Sequence edits to a nanobody against an Actinomycetes helix-turn-helix domain-containing protein

Target, a helix-turn-helix domain-containing protein from Actinomycetes: MTIPRLTNREAGVLDLLADGLTAAAIGRRLGISVRTVHRHQGNLYRKLRASDRLVAVLRAQHLGLLETRAPR

Starting binder, a nanobody (VHH) numbered sequentially along its chain: EVQLVESGGGLVQPGGSLRLSCTTSTSLFSLLAVGWYRQAPGKQRELVASILRGGSTLYADSMKGRFTISRDNARNTVFLEMNNLTTEDTAVYYCNAFELDEDYYIERYWGQGTQVTVSS

In silico complex, binder last:
């Protein structure tokens, strides 16, 4: 199984999605439009083969793309 | 195999509130996440809210502020409190859980769903 390559912006969006921020809040935090956040989300979900934010976060944790929240 | 039982659905007037419950057959500590998806007639199933093993919560953007997810680890139960309901919230609500199996694959489990109907 190949670990997907994320751009710096995609990784940043992923971290903030995992923290529970809305797309609007992510846009404000990163200084980009909500439309741009959605574009990065789409690319990120495609790379992670994820249908939504929850699946994306869980796959990212499993693949080591995020800090693990609990032992296992 | 993880089994999930939903309850708390029903008929409610617009502006009303409901609390959904999902009881899991195993400890919530052994699951990566437990949460809620919903499917309205003619629409795709969509994430509503989830609570991760570490306690973090995730909400779909459209649900923030009206819905609250919580858990009772002692009873292996996850709750969805839904407030200020509108007809757009009419759907079958499914409990959903993820587990990491012994071969390190993520396995996904669904409940059978509970109907929520918001109607005058």
């Amino acid at each position: 199984m190949t670990i997907p390559r994320l751009t710096n912006r995609e990784a940043g969006v992923l971290d903030l999605l995992a923290d529970g921020l809305t797309a609007a809040a992510i846009g404000r935090r990163l200084g980009i439009s909500v439309r741009t956040v959605h574009r990065h989300q789409g690319n990120l979900y495609r790379k992670l083969r994820a249908s939504d934010r929850l699946v994306a976060v869980l796959r990212a944790q499993h693949l080591g793309l995020l800090e693990t929240r609990a032992p296992r | 195999e993880v089994q999930l039982v939903e309850s708390g659905g029903g008929l409610v007037q617009p502006g009303g509130s409901l609390r959904l419950s999902c009881t899991t057959s195993t400890s919530l500590f052994s699951l990566l996440a437990v949460g809620w998806y919903r499917q309205a007639p003619g629409k795709q199933r969509e994430l509503v809210a989830s609570i991760l093993r570490g306690g973090s919560t995730l909400y779909a953007d459209s649900m923030k502020g009206r819905f609250t997810i919580s858990r009772d680890n002692a009873r292996n139960t996850v709750f969805l409190e839904m407030n200020n309901l509108t007809t757009e919230d009419t759907a079958v609500y499914y409990c959903n859980a993820f587990e990491l199996d012994e071969d390190y694959y993520i396995e996904r489990y669904w409940g059978q769903g509970t109907q929520v109907t918001v109607s005058s």

All structures and effects on binding described here come from computation, and none has been measured.

Round 1. In CDR3 of the starting binder, Phe98 is changed to Trp and Tyr104 to Phe. Phe98 rests against target Leu54 and Leu58, and Tyr104 forms a backbone hydrogen bond with target His62. The pair is predicted to weaken binding, so the starting design remains the current lead. The variant cannot be placed reliably on the target. The larger indole may fit poorly against the two leucines, but its effect cannot be separated from the loss of the tyrosine hydroxyl.

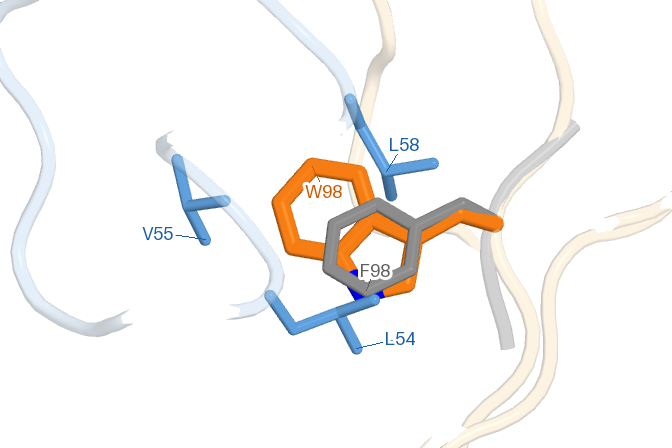
Phe98 to Trp beside target Leu54, Val55 and Leu58, with the old side chain in gray, the new one in orange and target residues in blue. Only one of the repeated predictions is pictured each time, with dashes for its possible hydrogen bonds; the discussion ignores those that don't recur across predictions.

Round 2. Binder Leu32 to Ile in CDR1 is combined with Arg53 to Tyr in CDR2. The old residues only graze the target, at Leu58 and Arg72 respectively. Predicted binding is weaker, and neither edit is kept. The bound arrangement is uncertain, and such marginal original contacts do not explain the loss.

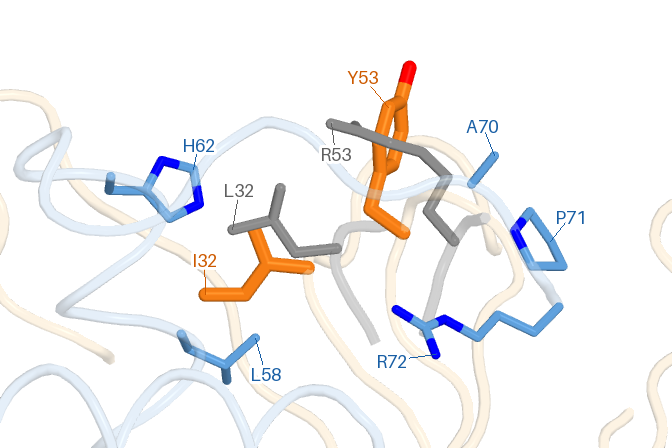
Leu32 to Ile and Arg53 to Tyr, with target Leu58, His62, Ala70, Pro71 and Arg72.

Round 3. The single edit Ser56 to Gly alters a CDR2 residue that has no steady contact with the target. It is predicted to weaken binding greatly and is dropped. No dependable complex emerges. Because glycine allows more backbone conformations, the edit may loosen the loop leading into binder Leu58 and Tyr59, both of which touch the target.

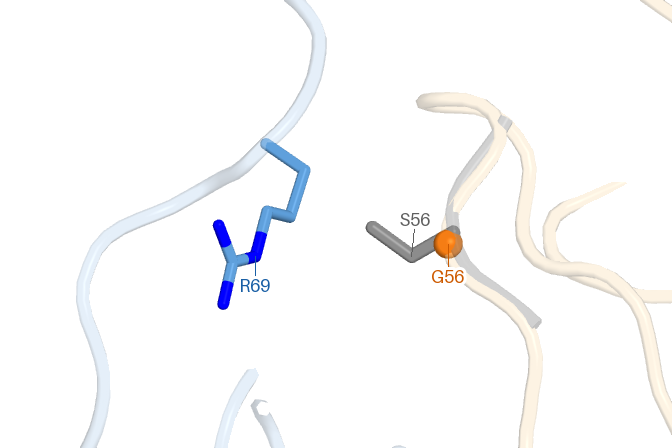
Ser56 to Gly near target Arg69, with the variant laid onto the earlier design's pose.

Round 4. Three binder edits come together: Ala33 to Ser, Ile106 to Phe and Arg108 to Ser. Ala33 in CDR1 sits against target Leu58; in CDR3, Ile106 meets target Leu58 and His62, and Arg108 brushes target Asp52 and Val55. Predicted binding is much weaker, and the current lead stands. The new contacts cannot be assigned. A hydroxyl and a bulky ring may both disturb the nonpolar packing around target Leu58, although no edit is isolated.

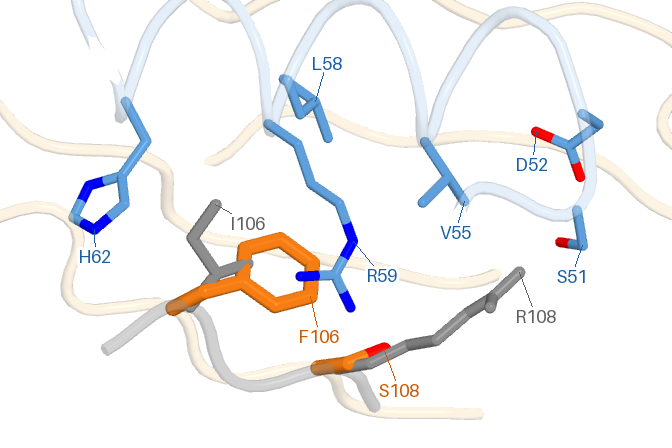
Ile106 to Phe and Arg108 to Ser, overlaid on the earlier pose near target Asp52, Val55, Leu58, Arg59 and His62.

Round 5. Binder Ala33 to Arg replaces the methyl group that touches target Leu58. The edit is predicted to weaken binding and is set aside. The variant has no well-defined position on the target, but a long, charged side chain is plausibly a poor partner for a leucine at such close range.

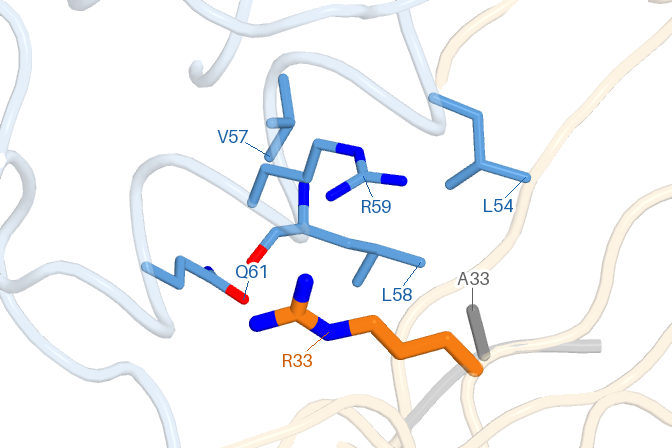
Ala33 to Arg, overlaid on the earlier pose among target Leu54, Val57, Leu58, Arg59 and Gln61.

Round 6. The binder receives Leu32 to Ile, Glu102 to Pro and Ile106 to Leu. Leu32 only skims target Leu58, Glu102 in CDR3 has no steady partner, and Ile106 lies against target Leu58 and His62. Predicted binding is much stronger, and this variant becomes the current lead. Ile32 now packs against target Leu58, and Leu106 against target Leu58 and Arg59. Elsewhere, binder Leu52 gains packing with target Leu58, binder Tyr104 does so with target His62, and binder Lys64 hydrogen bonds to the backbone of target Gly20. Closer enclosure of target Leu58 is a likely reason for the gain. Pro102 makes no steady contact but may stiffen CDR3, and the share of each edit is unknown.

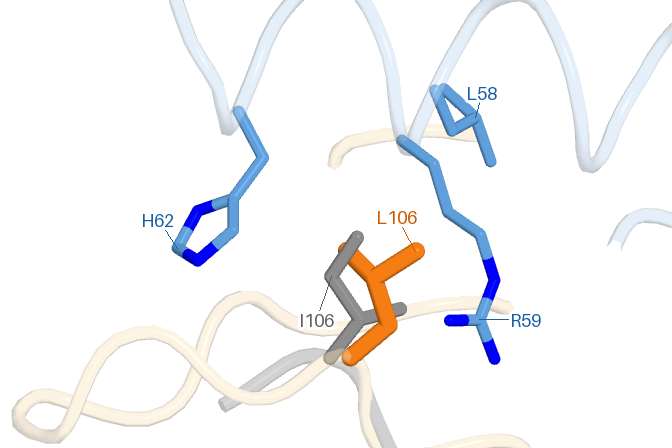
Ile106 to Leu beside target Leu58, Arg59 and His62.

Round 7. Gly55 to Val and Leu58 to Tyr are made in CDR2. Gly55 lightly touches target Pro71, while binder Leu58 sits on a nonpolar patch of target Ala18, Leu54 and Val57. Together the edits are predicted to weaken binding sharply, and both are discarded. With no reliable structure, the cause is open: tyrosine may be too large for the patch, or valine may strain a turn that suits glycine.

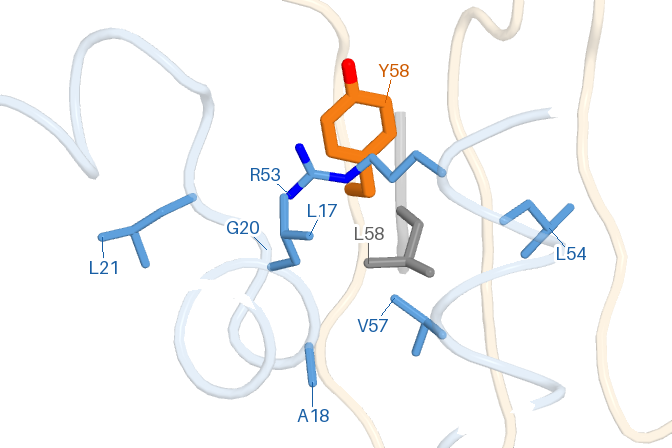
Binder Leu58 to Tyr, with target residues including Ala18, Arg53, Leu54 and Val57.

Round 8. The binder edits are Ile32 to Leu, Ser56 to Gly and Tyr105 to Asp. In the current lead, Ile32 contacts target Leu58, Ser56 grazes target Arg69, Ala70 and Pro71, and Tyr105 in CDR3 has no stable contact. The variant has much weaker predicted binding and is not kept. Its placement is uncertain. Gly56 was costly alone in round 3 and may be so again, so little can be inferred about Asp105.

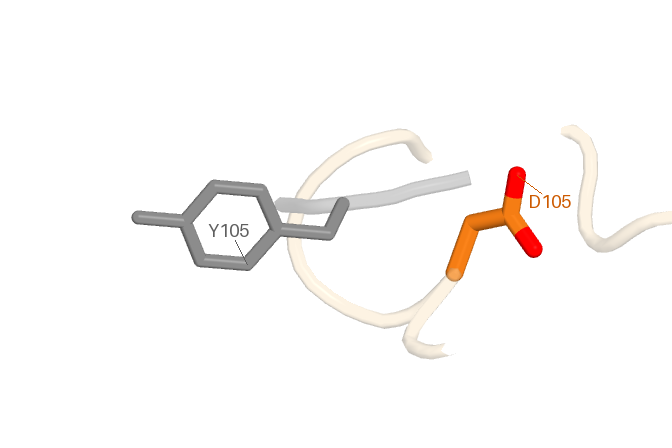
Tyr105 to Asp, overlaid on the earlier pose, with no target residue close enough to be drawn.

Round 9. Leu106 to Val changes the CDR3 residue lying against target Leu58 and Arg59. This edit alone is predicted to weaken binding greatly, so Leu106 stays. No trustworthy pose is obtained. Valine is still hydrophobic but is shorter and branches nearer the backbone, which suggests that this position needs reach and shape as well as nonpolar character.

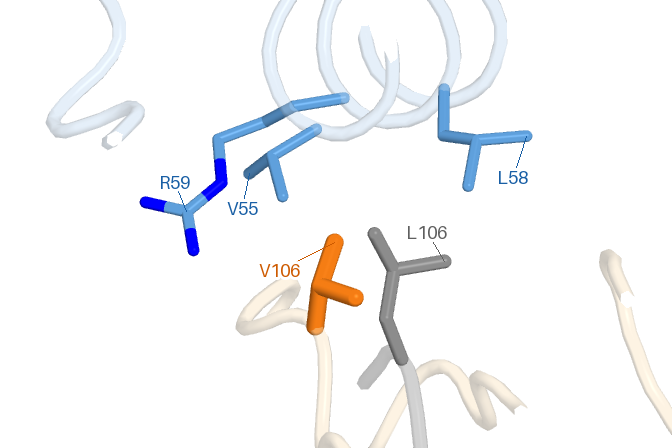
Leu106 to Val beside target Val55, Leu58 and Arg59.

Round 10. Binder Phe98 to Tyr adds a hydroxyl to the ring that covers target Leu54 and Leu58. Predicted binding is essentially unchanged, and the current lead keeps Phe98. Tyr98 holds both leucine contacts, although binder Tyr37 loses its packing with target Leu54. The shared six-membered ring probably does the work, with no net benefit from the hydroxyl.

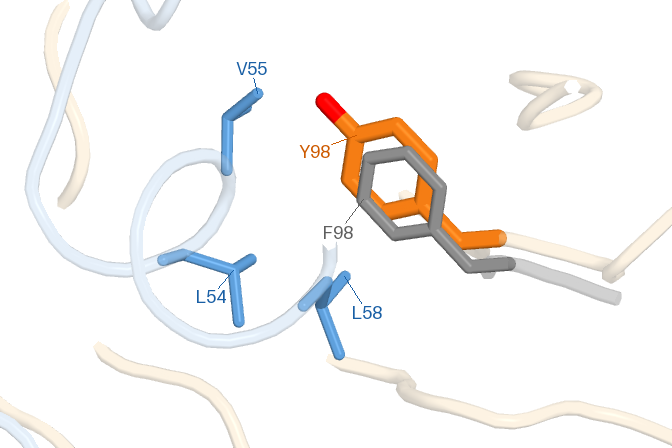
Phe98 to Tyr beside target Leu54, Val55 and Leu58.

Round 11. Ser50 to Ile alters a CDR2 residue in contact with target Leu54. Predicted binding becomes much weaker, and the edit is dropped. The complex cannot be modelled with confidence. Although isoleucine is chemically suited to a leucine partner, the space occupied by serine may be too tight for a larger, branched side chain.

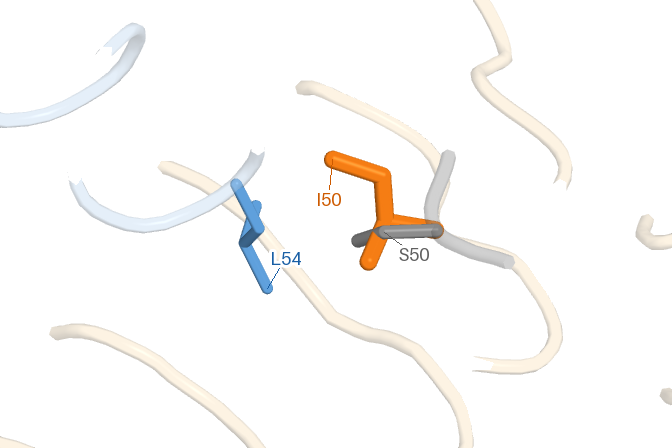
Ser50 to Ile beside target Leu54.

Round 12. Two neighbours in CDR3 change, Tyr104 to Gly and Tyr105 to Asp. Tyr104 both packs against target His62 and forms a backbone hydrogen bond with it, whereas Tyr105 has no steady partner. The pair is predicted to strengthen binding and is carried into the current lead. Gly104 gives up the packing but keeps the hydrogen bond, which needs no side chain, and Asp105 makes no steady contact. The contacts therefore do not explain the gain. Glycine may ease the loop's conformation, or the negative charge may suit this arginine-rich target.

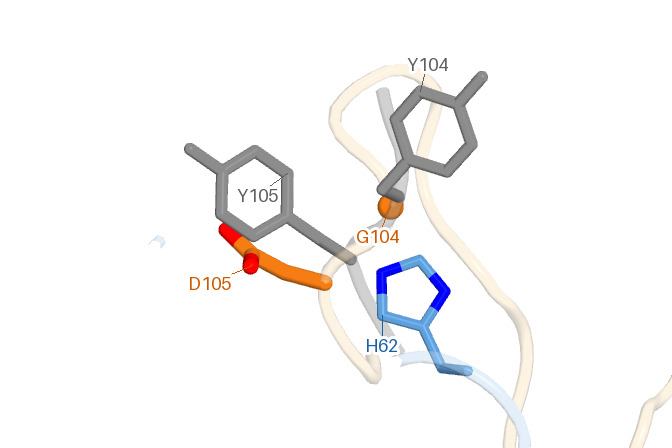
Tyr104 to Gly and Tyr105 to Asp near target His62.

Round 13. Leu52 to Trp in CDR2 is paired with Leu100 to Ile in CDR3. Leu52 rests on target Leu58, and Leu100 just reaches target His62. The edits are predicted to weaken binding greatly, leaving the current lead in place. No convincing pose is found. Tryptophan may crowd the side chains gathered around target Leu58, though a contribution from Ile100 cannot be excluded.

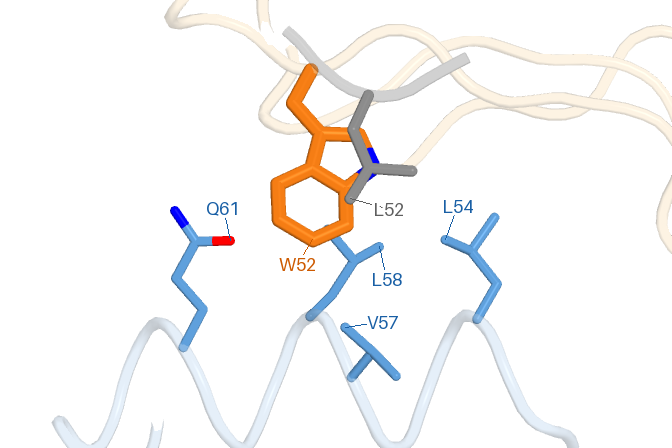
Leu52 to Trp among target Leu54, Val57, Leu58 and Gln61.

Round 14. Binder Ile32 to Tyr is combined with Leu100 to Ala. Ile32 presses on target Leu58, while Leu100 has only a glancing contact with target His62. Predicted binding is far weaker, and the pair is rejected. The new contacts are undetermined. A large phenolic ring may not fit where isoleucine does, but this round alone cannot divide the effect between the edits.

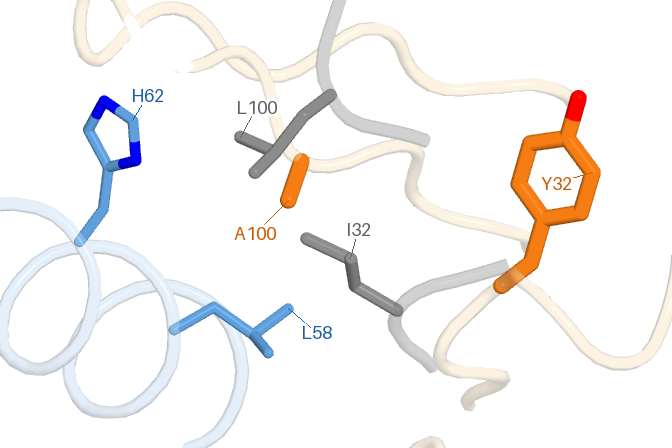
Leu100 to Ala and Ile32 to Tyr, with target Leu58 and His62.

Round 15. Ile32 to Leu and Leu106 to Ile return two binder positions to their starting residues. Both currently touch target Leu58, and Leu106 also meets target Arg59. The exchange is predicted to weaken binding greatly and is not adopted. Leu32 now scarcely reaches target Leu58, while Ile106 keeps both partners. Since the edits only swap isomers, the position of the side-chain branch appears to matter at one or both sites. Pro102 is still present, so it is unlikely to account for the gain in round 6 by itself.

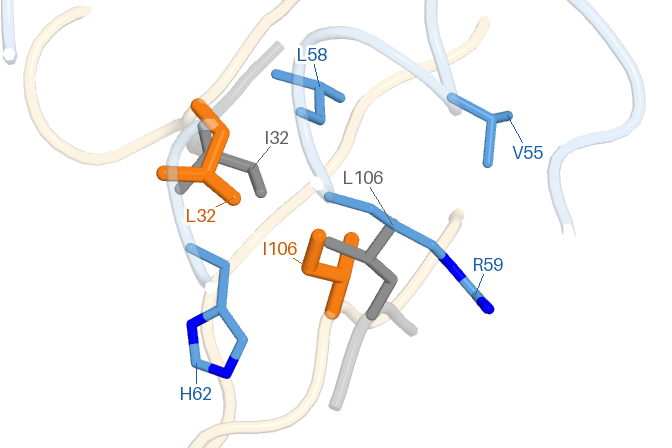
Leu106 to Ile and Ile32 to Leu, with target Val55, Leu58, Arg59 and His62.

Round 16. The edits are Ile32 to Val and Ala33 to Val in CDR1, with Asn96 to Phe in CDR3. Ile32 and Ala33 both lie against target Leu58, and Asn96 brushes target Leu54. Much weaker binding is predicted, and none of the three is kept. Val33 contacts target Leu54 and Leu58, and Phe96 contacts target Leu54, but Val32 has no steady partner. Binder Phe98 also loses target Leu54, and binder Leu106 loses target Leu58. The added bulk seems to displace existing packing, while the shorter residue at position 32 may fall out of reach.

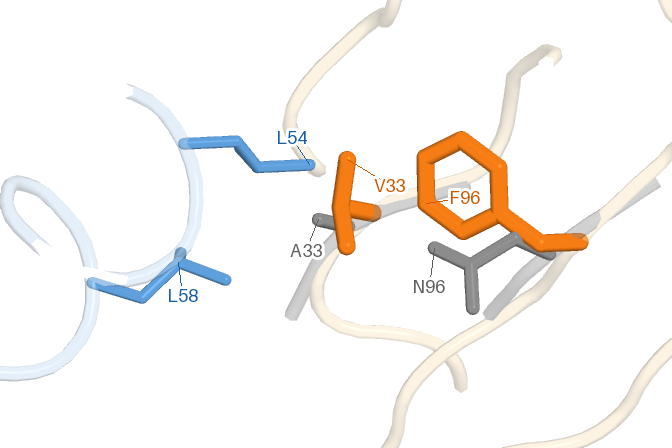
Ala33 to Val and Asn96 to Phe beside target Leu54 and Leu58.

Round 17. CDR2 receives Leu52 to Trp and Gly54 to Ser. Leu52 contacts target Leu58, and Gly54 skims the target loop at Arg69, Ala70 and Pro71. Predicted binding is much weaker, so the current lead is retained. The variant's position on the target is unresolved. Trp52 is shared with round 13, which makes crowding there a plausible common cause, although it is accompanied by another edit each time.

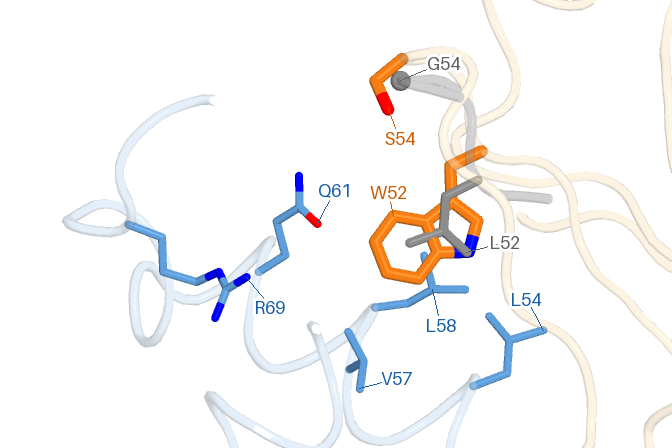
Leu52 to Trp and Gly54 to Ser, with target Leu54, Val57, Leu58, Gln61 and Arg69.

Round 18. Leu100 to Ala is made alone, at the CDR3 position that lightly touches target His62. It is predicted to strengthen binding and is kept. Ala100 still only grazes that histidine, but binder Asp105 now forms a salt bridge with target Arg59. The smaller side chain may let the loop settle so that these charges pair. The result also points to Tyr32 as the likely source of the loss in round 14.

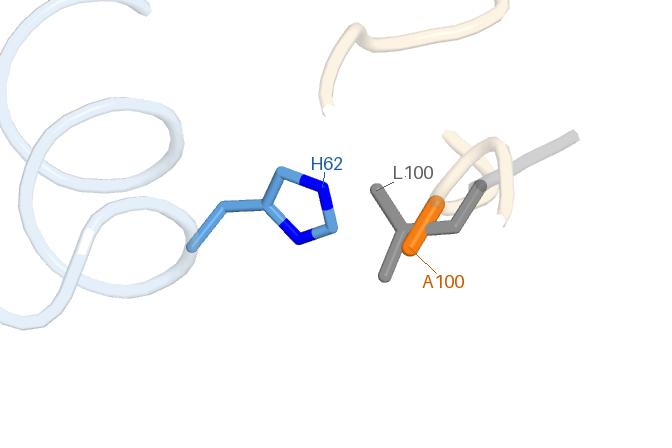
Leu100 to Ala near target His62.

The best design overall is that of round 18, which differs from the start by Leu32 to Ile, Leu100 to Ala, Glu102 to Pro, Tyr104 to Gly, Tyr105 to Asp and Ile106 to Leu. Its predicted binding is much stronger than that of the starting design, and its interface is modelled with confidence.

Final binder: EVQLVESGGGLVQPGGSLRLSCTTSTSLFSLIAVGWYRQAPGKQRELVASILRGGSTLYADSMKGRFTISRDNARNTVFLEMNNLTTEDTAVYYCNAFEADPDGDLERYWGQGTQVTVSS

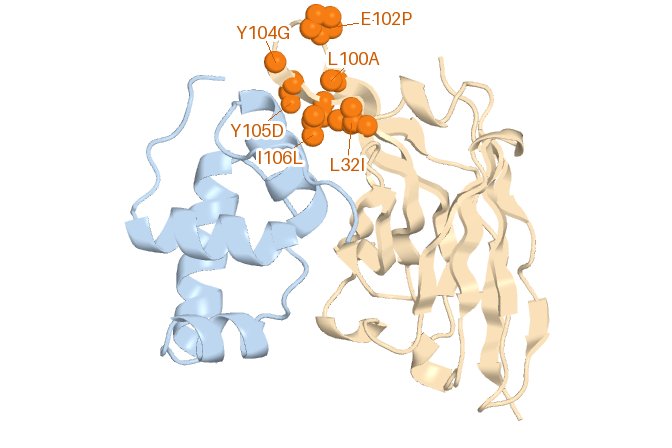
The whole final complex, with the target in pale blue, the binder in pale orange and the side chains that differ from the start as orange spheres.

The predictions favor a binder that fits closely around two helical leucines of the target, Leu54 and Leu58. Binder Ile32, Ala33, Leu52, Phe98 and Leu106 surround target Leu58, while binder Tyr37, Leu47, Ser50, Leu58 and Phe98 surround target Leu54. The preferred binder side chains are small at 33 and 50, leucine at 52 and 58, and phenylalanine or tyrosine at 98, with isoleucine at 32 paired with leucine at 106.

Polar contacts border this core. Binder Tyr37 hydrogen bonds to target Asp52, and binder Asp61 forms a salt bridge with target Arg53 and a hydrogen bond to the backbone of target Ala23. Binder Tyr59 adds a backbone hydrogen bond to target Arg53, although no edit tests these three binder positions. In CDR3, the favored combination is Ala100, Pro102, Gly104 and Asp105, which keeps the backbone hydrogen bond to target His62 and brings an acidic group to target Arg59.

The predictions argue against arginine at binder position 33, isoleucine at 50, valine at 106 and glycine at 56, even though Ser56 hardly touches the target. Aromatic residues at 32, 52, 58, 96 and 106, and tryptophan at 98, also appear unfavorable, with the caution that each comes alongside other edits. Overall, predicted binding to this target benefits more from matching side-chain shape than from adding hydrophobic bulk.